Researcher: The target is an abortive phage resistance protein from Flavobacteriia: MAISTNSTIHYTKSLDNLLQILKNGFSLKYCKEDFFWKQKKLRYAYPMICFCDIPLSEVKKHLDSYGHYGIGLKKDWAVKKGLNPVLYLEKESSLSETLMQQIMRFDKNKKELKTDPNTPKIDEVWRQELITLCSHIKNYDGDLIINGKEINNYRFYDEREWRYVPTKLELKGNKRAILQDIYIADKEKYNKEVGKIKLEFDIAEDISYIIVKEENDIHKTLDFISQNFKKTLSASDMEILMTKIISTDQIINDF

The starting design is a 64-residue minibinder: SNELYYYHIKNQLELAERMIPGFDAEQKAKLRRRLERKYREVKERGGPGAEEILEDIEQLLSMV

Predicted structure:
Amino acid sequence: MAISTNSTIHYTKSLDNLLQILKNGFSLKYCKEDFFWKQKKLRYAYPMICFCDIPLSEVKKHLDSYGHYGIGLKKDWAVKKGLNPVLYLEKESSLSETLMQQIMRFDKNKKELKTDPNTPKIDEVWRQELITLCSHIKNYDGDLIINGKEINNYRFYDEREWRYVPTKLELKGNKRAILQDIYIADKEKYNKEVGKIKLEFDIAEDISYIIVKEENDIHKTLDFISQNFKKTLSASDMEILMTKIISTDQIINDF
Amino acid sequence: SNELYYYHIKNQLELAERMIPGFDAEQKAKLRRRLERKYREVKERGGPGAEEILEDIEQLLSMV
């Protein structure tokens, strides 16, 4: 059995981002997601926080796609908070076709209502259930474009992504899905409001480990934790937490 | 003190497990030698928690 199966990891690009997460929890943000069935694509942004069980692969590290910083949370916490693994669909499959047909039925209904107001409306509950499914779905593989570099036939399935996707109630009136073109036109507007919603964890109980790049980051992280948590953590909890700060440079070079 | 030392090693081994698939053959060979050295150190040190750490090192050795 793999040693690391008890955790899922949120990667971030800077130490400052990591430290803000430790202090304030995870802020919701809209994430752009493309989903393909053959030539057809679904392009939305959904509010979510993403975690994964992936190895630090050479491709992702080289492209700085995951960053060098991360926080591993226990899977018991993830389950308690309602995180779910992503459902991976092959883009040519009948399952991808079925999902796309449901979306196209909704789009057809919307168009018909514009020209014939007597058209029966699709049930709002069904629409909300479809959004829930779409926000947890990814293709099995596809093209990955990061900073202008293209990687063909990237296996998204190997990331073993977990998502926190807030419920309608948790979103407090914010949109559960936004067409990407609309989102891109005004990212700040949408993210300002959802960013007030936090996914929280107990720094003493829920963290498996804190990943930093280099040894000096460890000193900075220790200082930050001491300055911000000494009133809320016991001495024992502080000592245990300090054992969870690990640099990737140490694993590569000095382990 | 022994407990904190083994907590730290446990966390290092968990991160190493996630990194191993991205290592080339030379990196794996170097890591194998370091894991073998760490195994001997933990075995000599002993104490509560040592046996779990030894089992985890053996699991990583099977991956390199």

How does it sit?

Modeller: All structures and binding effects here are computed, not measured. The binder's first helix runs from target Ile240 and Thr243, across strand residues Ile246 and Tyr209, to the target's N-terminal loop. The second helix meets the target's C-terminal Phe255, and the third touches its Ile3.

Researcher: Would N11D bind better or worse than the start?

Modeller: Worse, by prediction. Binder Asn11 hydrogen-bonds to the backbone of target Thr243 and lies against Lys244 and Ile246. The mutant cannot be placed reliably, perhaps because aspartate cannot donate that bond.

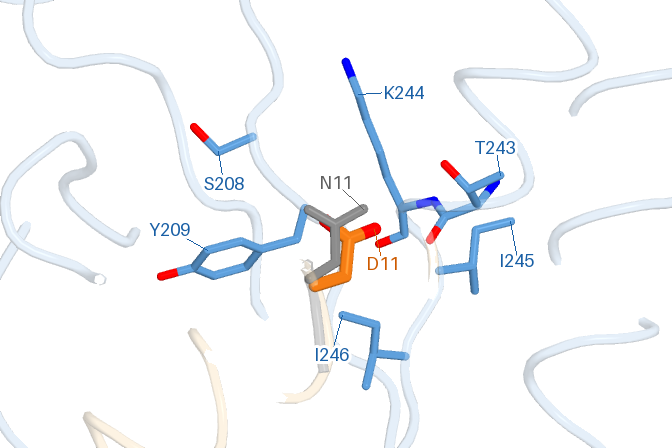
N11D laid onto the earlier pose, with the old side chain gray, the new one orange and target residues, including Thr243 and Lys244, blue. Throughout, dashed lines are the polar contacts of just the one model drawn; the discussion ignores those that don't recur across predictions.

Researcher: Should R34V count as a gain of binding?

Modeller: No, it is predicted to be neutral. Binder Arg34, on the second helix, bonds to the backbone of target Ile252, Asn253 and Phe255. Valine loses those bonds but touches target Asp254 and Phe255, which may compensate.

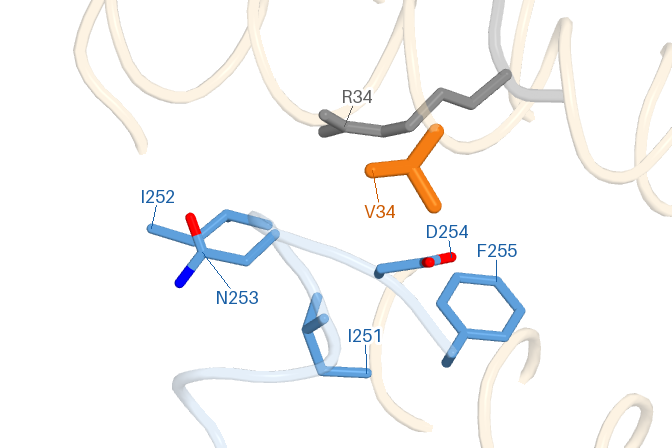
R34V beside target Ile252, Asn253 and Phe255.

Researcher: What happens to binding with R18Y?

Modeller: It is expected to fall. Binder Arg18, late in the first helix, hydrogen-bonds to target Tyr209 and the backbone of Ser4, Ser7 and Asp53. Tyrosine yields no dependable pose; its rigid ring may not fit where a flexible chain does.

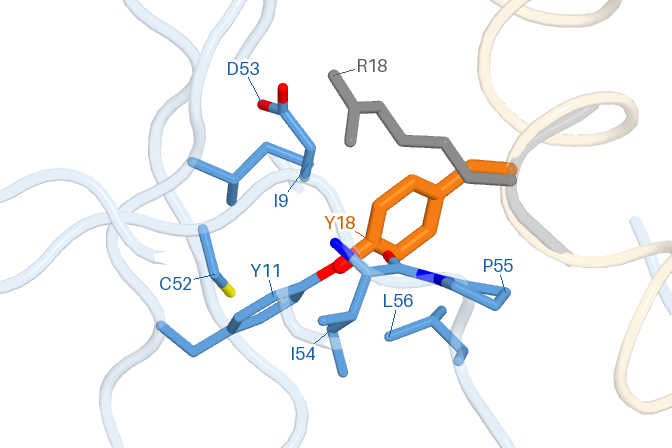
R18Y laid onto the earlier pose, near target Ile9, Asp53 and Pro55.

Researcher: Would L4Q bind better or worse?

Modeller: Worse, as modelled. Binder Leu4, early in the first helix, rests against target Glu239, Ile240 and Thr243. With glutamine the placement becomes uncertain, suggesting that this end needs a nonpolar anchor.

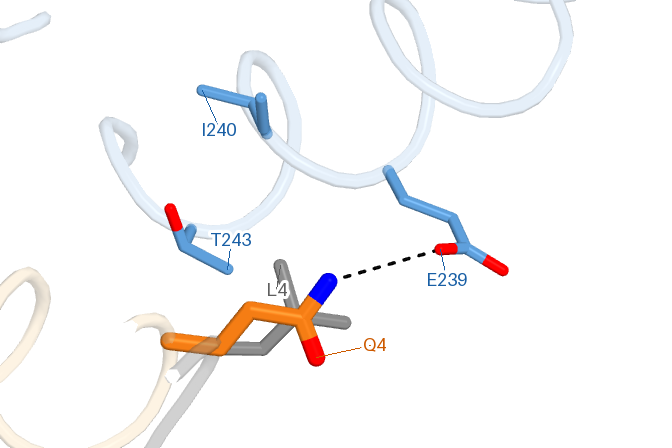
L4Q beside target Glu239, Ile240 and Thr243.

Researcher: Is L15V a gain-of-binding mutant?

Modeller: Yes, it gains predicted binding and becomes the incumbent, the design that receives the next replacement. Binder Leu15, in the first helix, touches target Ile211, Ile246 and Ile251. Valine exchanges the Ile251 contact for Tyr209, so a shorter hydrophobic side chain may sit better against the target's strands.

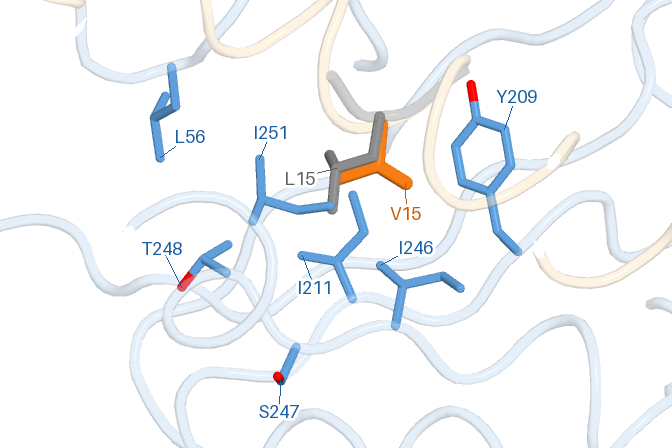
L15V among target Tyr209, Ile211, Ile246 and Ile251.

Researcher: What does Q12H do to binding?

Modeller: It likely goes down, by prediction. Histidine retains binder Gln12's contacts with target Ile246, Ile251 and Phe255, and its bond to Gln250. However, binder Val15 loses target Ile211 and binder Leu4 loses target Thr243, so the ring may nudge the first helix.

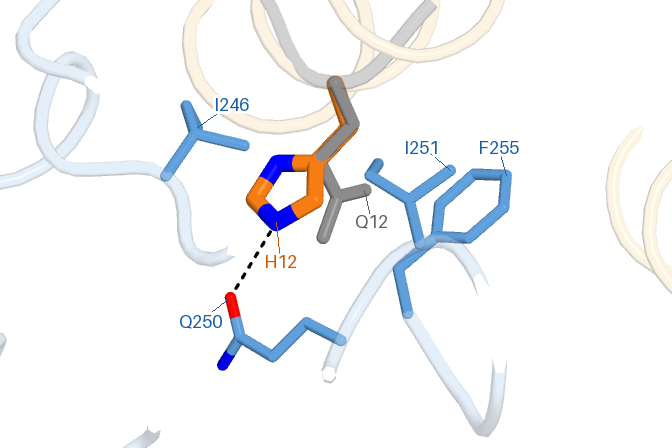
Q12H near target Ile246, Gln250, Ile251 and Phe255.

Researcher: Would E17I bind better or worse than the incumbent?

Modeller: Neither; predicted binding is about the same, so glutamate stays. Binder Glu17 hydrogen-bonds to target Ile3 and Ser4, whereas isoleucine only leans on Ile3. Those bonds seem to offer little net benefit, possibly because water is an equally good partner.

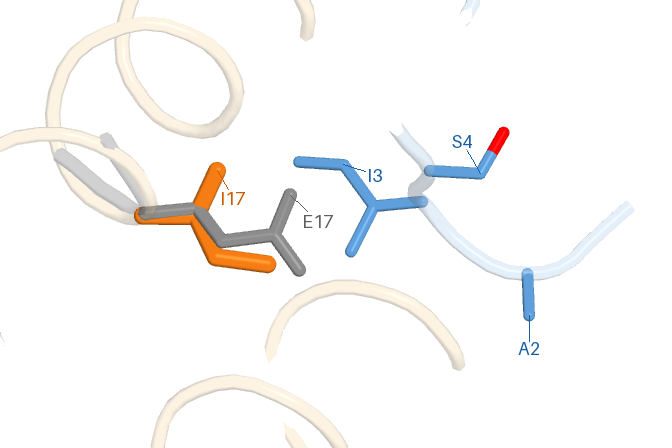
E17I beside target Ala2, Ile3 and Ser4.

Researcher: Should R18M be considered a gain?

Modeller: Yes, modelled binding improves, and Met18 joins Val15 in the incumbent. Arginine's side-chain hydrogen bonds and its salt bridge to target Asp53 give way to methionine lying against target Ile9, Pro55 and Tyr209. Binder Glu14 also gains bonds to target Ser4 and Tyr209. Methionine plausibly fills the site without the cost of burying a charge.

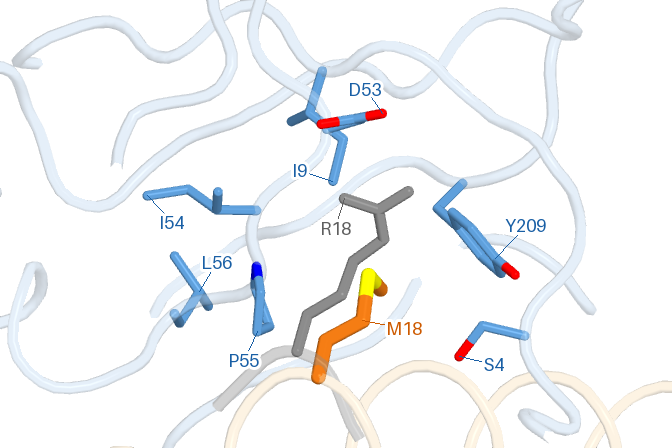
R18M among target Ile9, Asp53, Pro55 and Tyr209.

Researcher: What happens with E14M?

Modeller: Binding is expected to drop. Methionine still touches target Ile3 and Tyr209, but binder Glu14's hydrogen bonds to target Ser4 and Tyr209 disappear. Nonpolar contact alone seems insufficient where the target's loop meets that tyrosine.

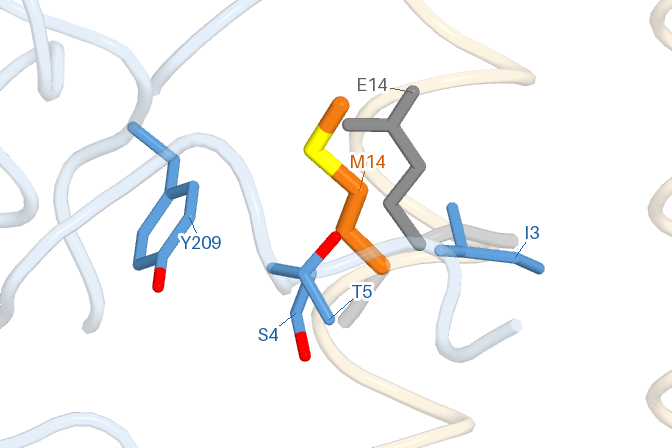
E14M near target Ile3, Ser4 and Tyr209.

Researcher: Would Q12Y bind better or worse?

Modeller: Worse than the incumbent, as computed. Binder Gln12 touches target Ile251 and Phe255, and tyrosine keeps only Ile251. Binder Leu13 also loses target Phe255, and binder Glu14 loses its hydrogen bonds. As with histidine, a ring here may unsettle the helix.

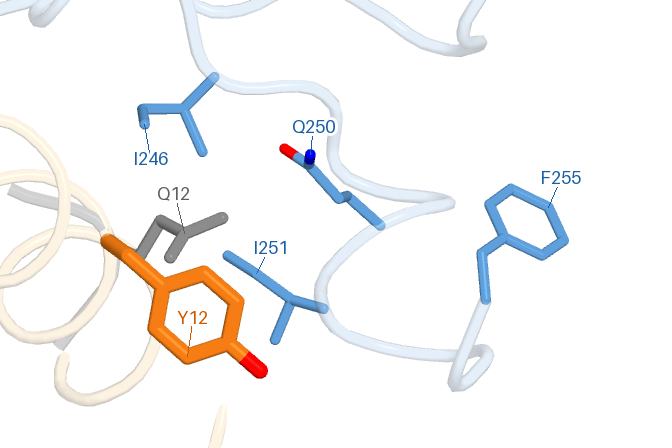
Q12Y near target Ile251 and Phe255.

Researcher: Does R34Q count as a gain?

Modeller: Yes, it gains predicted binding and is carried forward. In the incumbent, binder Arg34 bonds to the backbone of target Ile251 and Ile252; glutamine instead bonds to that of Asp254 and Phe255. Binder Lys30 also gains a bond to target Asn253. Since valine makes little difference, the benefit may come from being shorter while still hydrogen-bonding.

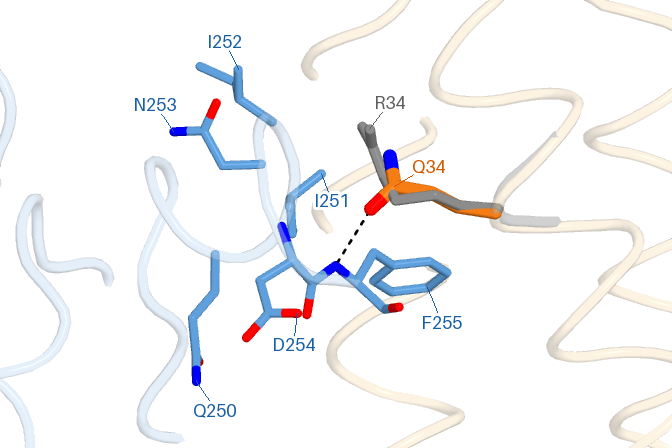
R34Q beside target Asn253, Asp254 and Phe255.

Researcher: What becomes of binding with M18L?

Modeller: It goes down in the prediction. Leucine keeps binder Met18's contacts with target Ile9, Pro55 and Tyr209, and adds Ile54. Yet binder Glu14 loses its bonds to target Ser4 and Tyr209, and binder Ala16 leaves target Ile251. A branched side chain may fit at its neighbours' expense.

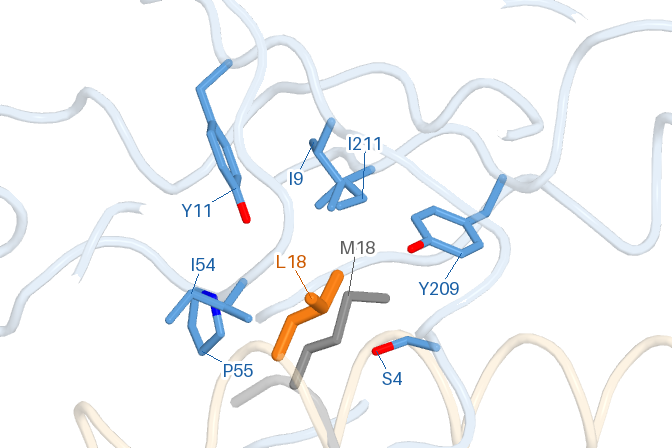
M18L among target Ile9, Ile54, Pro55 and Tyr209.

Researcher: Would L31I bind better or worse?

Modeller: About the same, as modelled, so leucine remains. Binder Leu31, on the second helix, only grazes target Ile251 and Phe255, and isoleucine just brushes Ile251. There is probably little at stake in so marginal a contact.

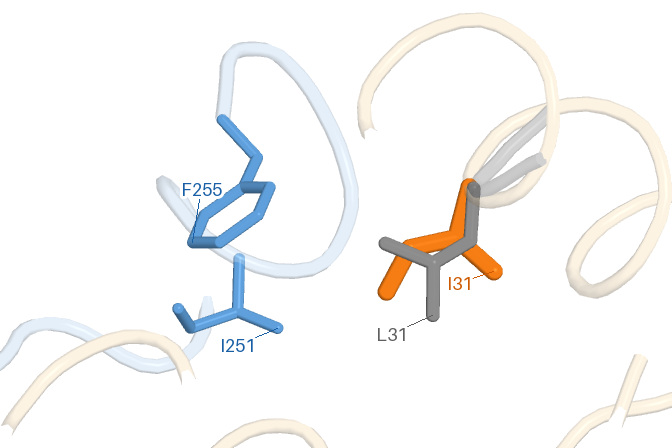
L31I near target Ile251 and Phe255.

Researcher: Is E14Y a gain-of-binding mutant?

Modeller: No, the predicted loss is large. Binder Glu14 now hydrogen-bonds to target Ser4, Thr5 and Tyr209. Tyrosine rests against target Ile3 and Tyr209 with none of those bonds. This echoes methionine, and the ring's bulk may add to the penalty.

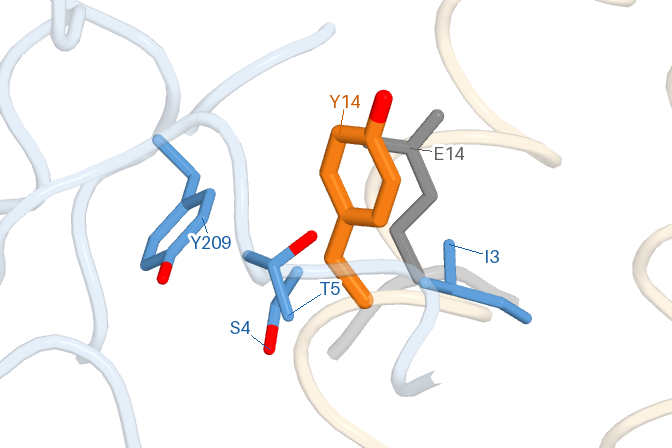
E14Y near target Ile3, Ser4, Thr5 and Tyr209.

Researcher: What happens to binding with M19L?

Modeller: It is expected to fall sharply. Binder Met19, near the first helix's end, nestles against target Thr248, Ile251 and Ile252. Leucine keeps only Ile251 of these and picks up target Leu56. Methionine's longer, flexible chain is probably needed to reach along that target helix.

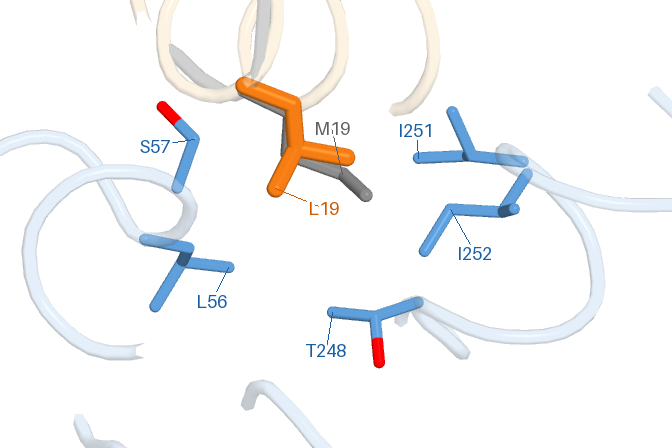
M19L among target Leu56, Thr248, Ile251 and Ile252.

Researcher: Would Y7F bind better or worse?

Modeller: Neither, by prediction, and the incumbent stands. Binder Tyr7, early in the first helix, touches target Thr243, as does phenylalanine. The hydroxyl therefore appears dispensable.

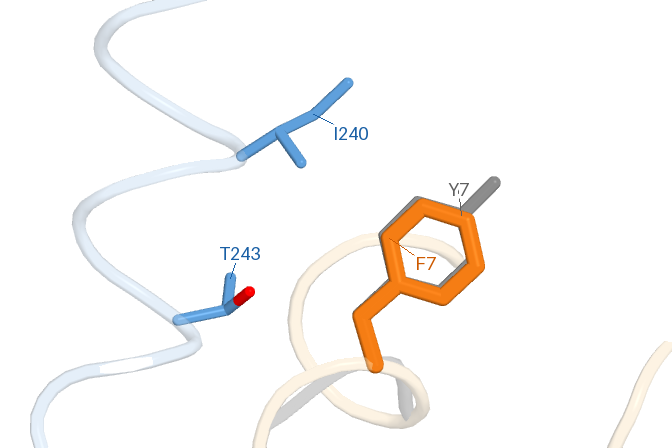
Y7F beside target Ile240 and Thr243.

Researcher: Which design comes out best overall?

Modeller: L15V+R18M+R34Q, with a confidently modelled interface and far better predicted binding than the start: SNELYYYHIKNQLEVAEMMIPGFDAEQKAKLRRQLERKYREVKERGGPGAEEILEDIEQLLSMV

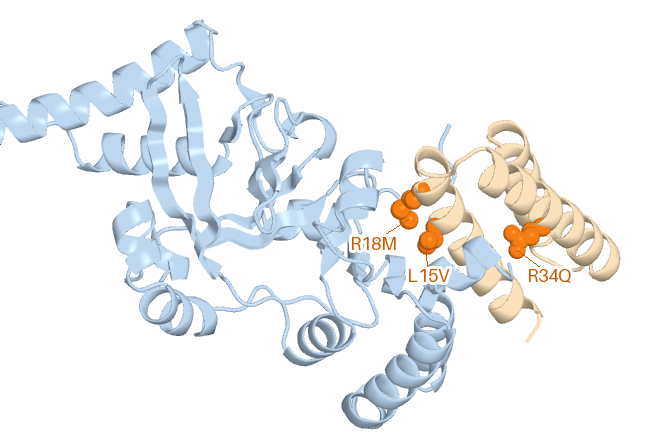
The final complex, with the target pale blue, the binder pale orange and the side chains of L15V+R18M+R34Q as orange spheres.

Researcher: What does this target want from a binder?

Modeller: The predictions favor a first helix with closely fitted hydrophobic side chains. That means compact valine at binder position 15 against target Tyr209 and Ile246, flexible methionine at 18 against target Ile9 and Pro55, another methionine at 19 reaching target Thr248 and Ile252, and leucine at 4 beside target Ile240.

Around these, they favor particular hydrogen bonds: binder Asn11 to target Thr243, binder Glu14 to the target's N-terminal loop and Tyr209, and binder Gln34 to the target's C-terminal backbone. Binder positions 7, 17 and 31 each tolerate the one replacement tried.

On the binder, the predictions argue against aspartate at 11, glutamine at 4, rings at 12, 14 or 18, giving up Glu14's hydrogen bonds, and exchanging either interface methionine for leucine.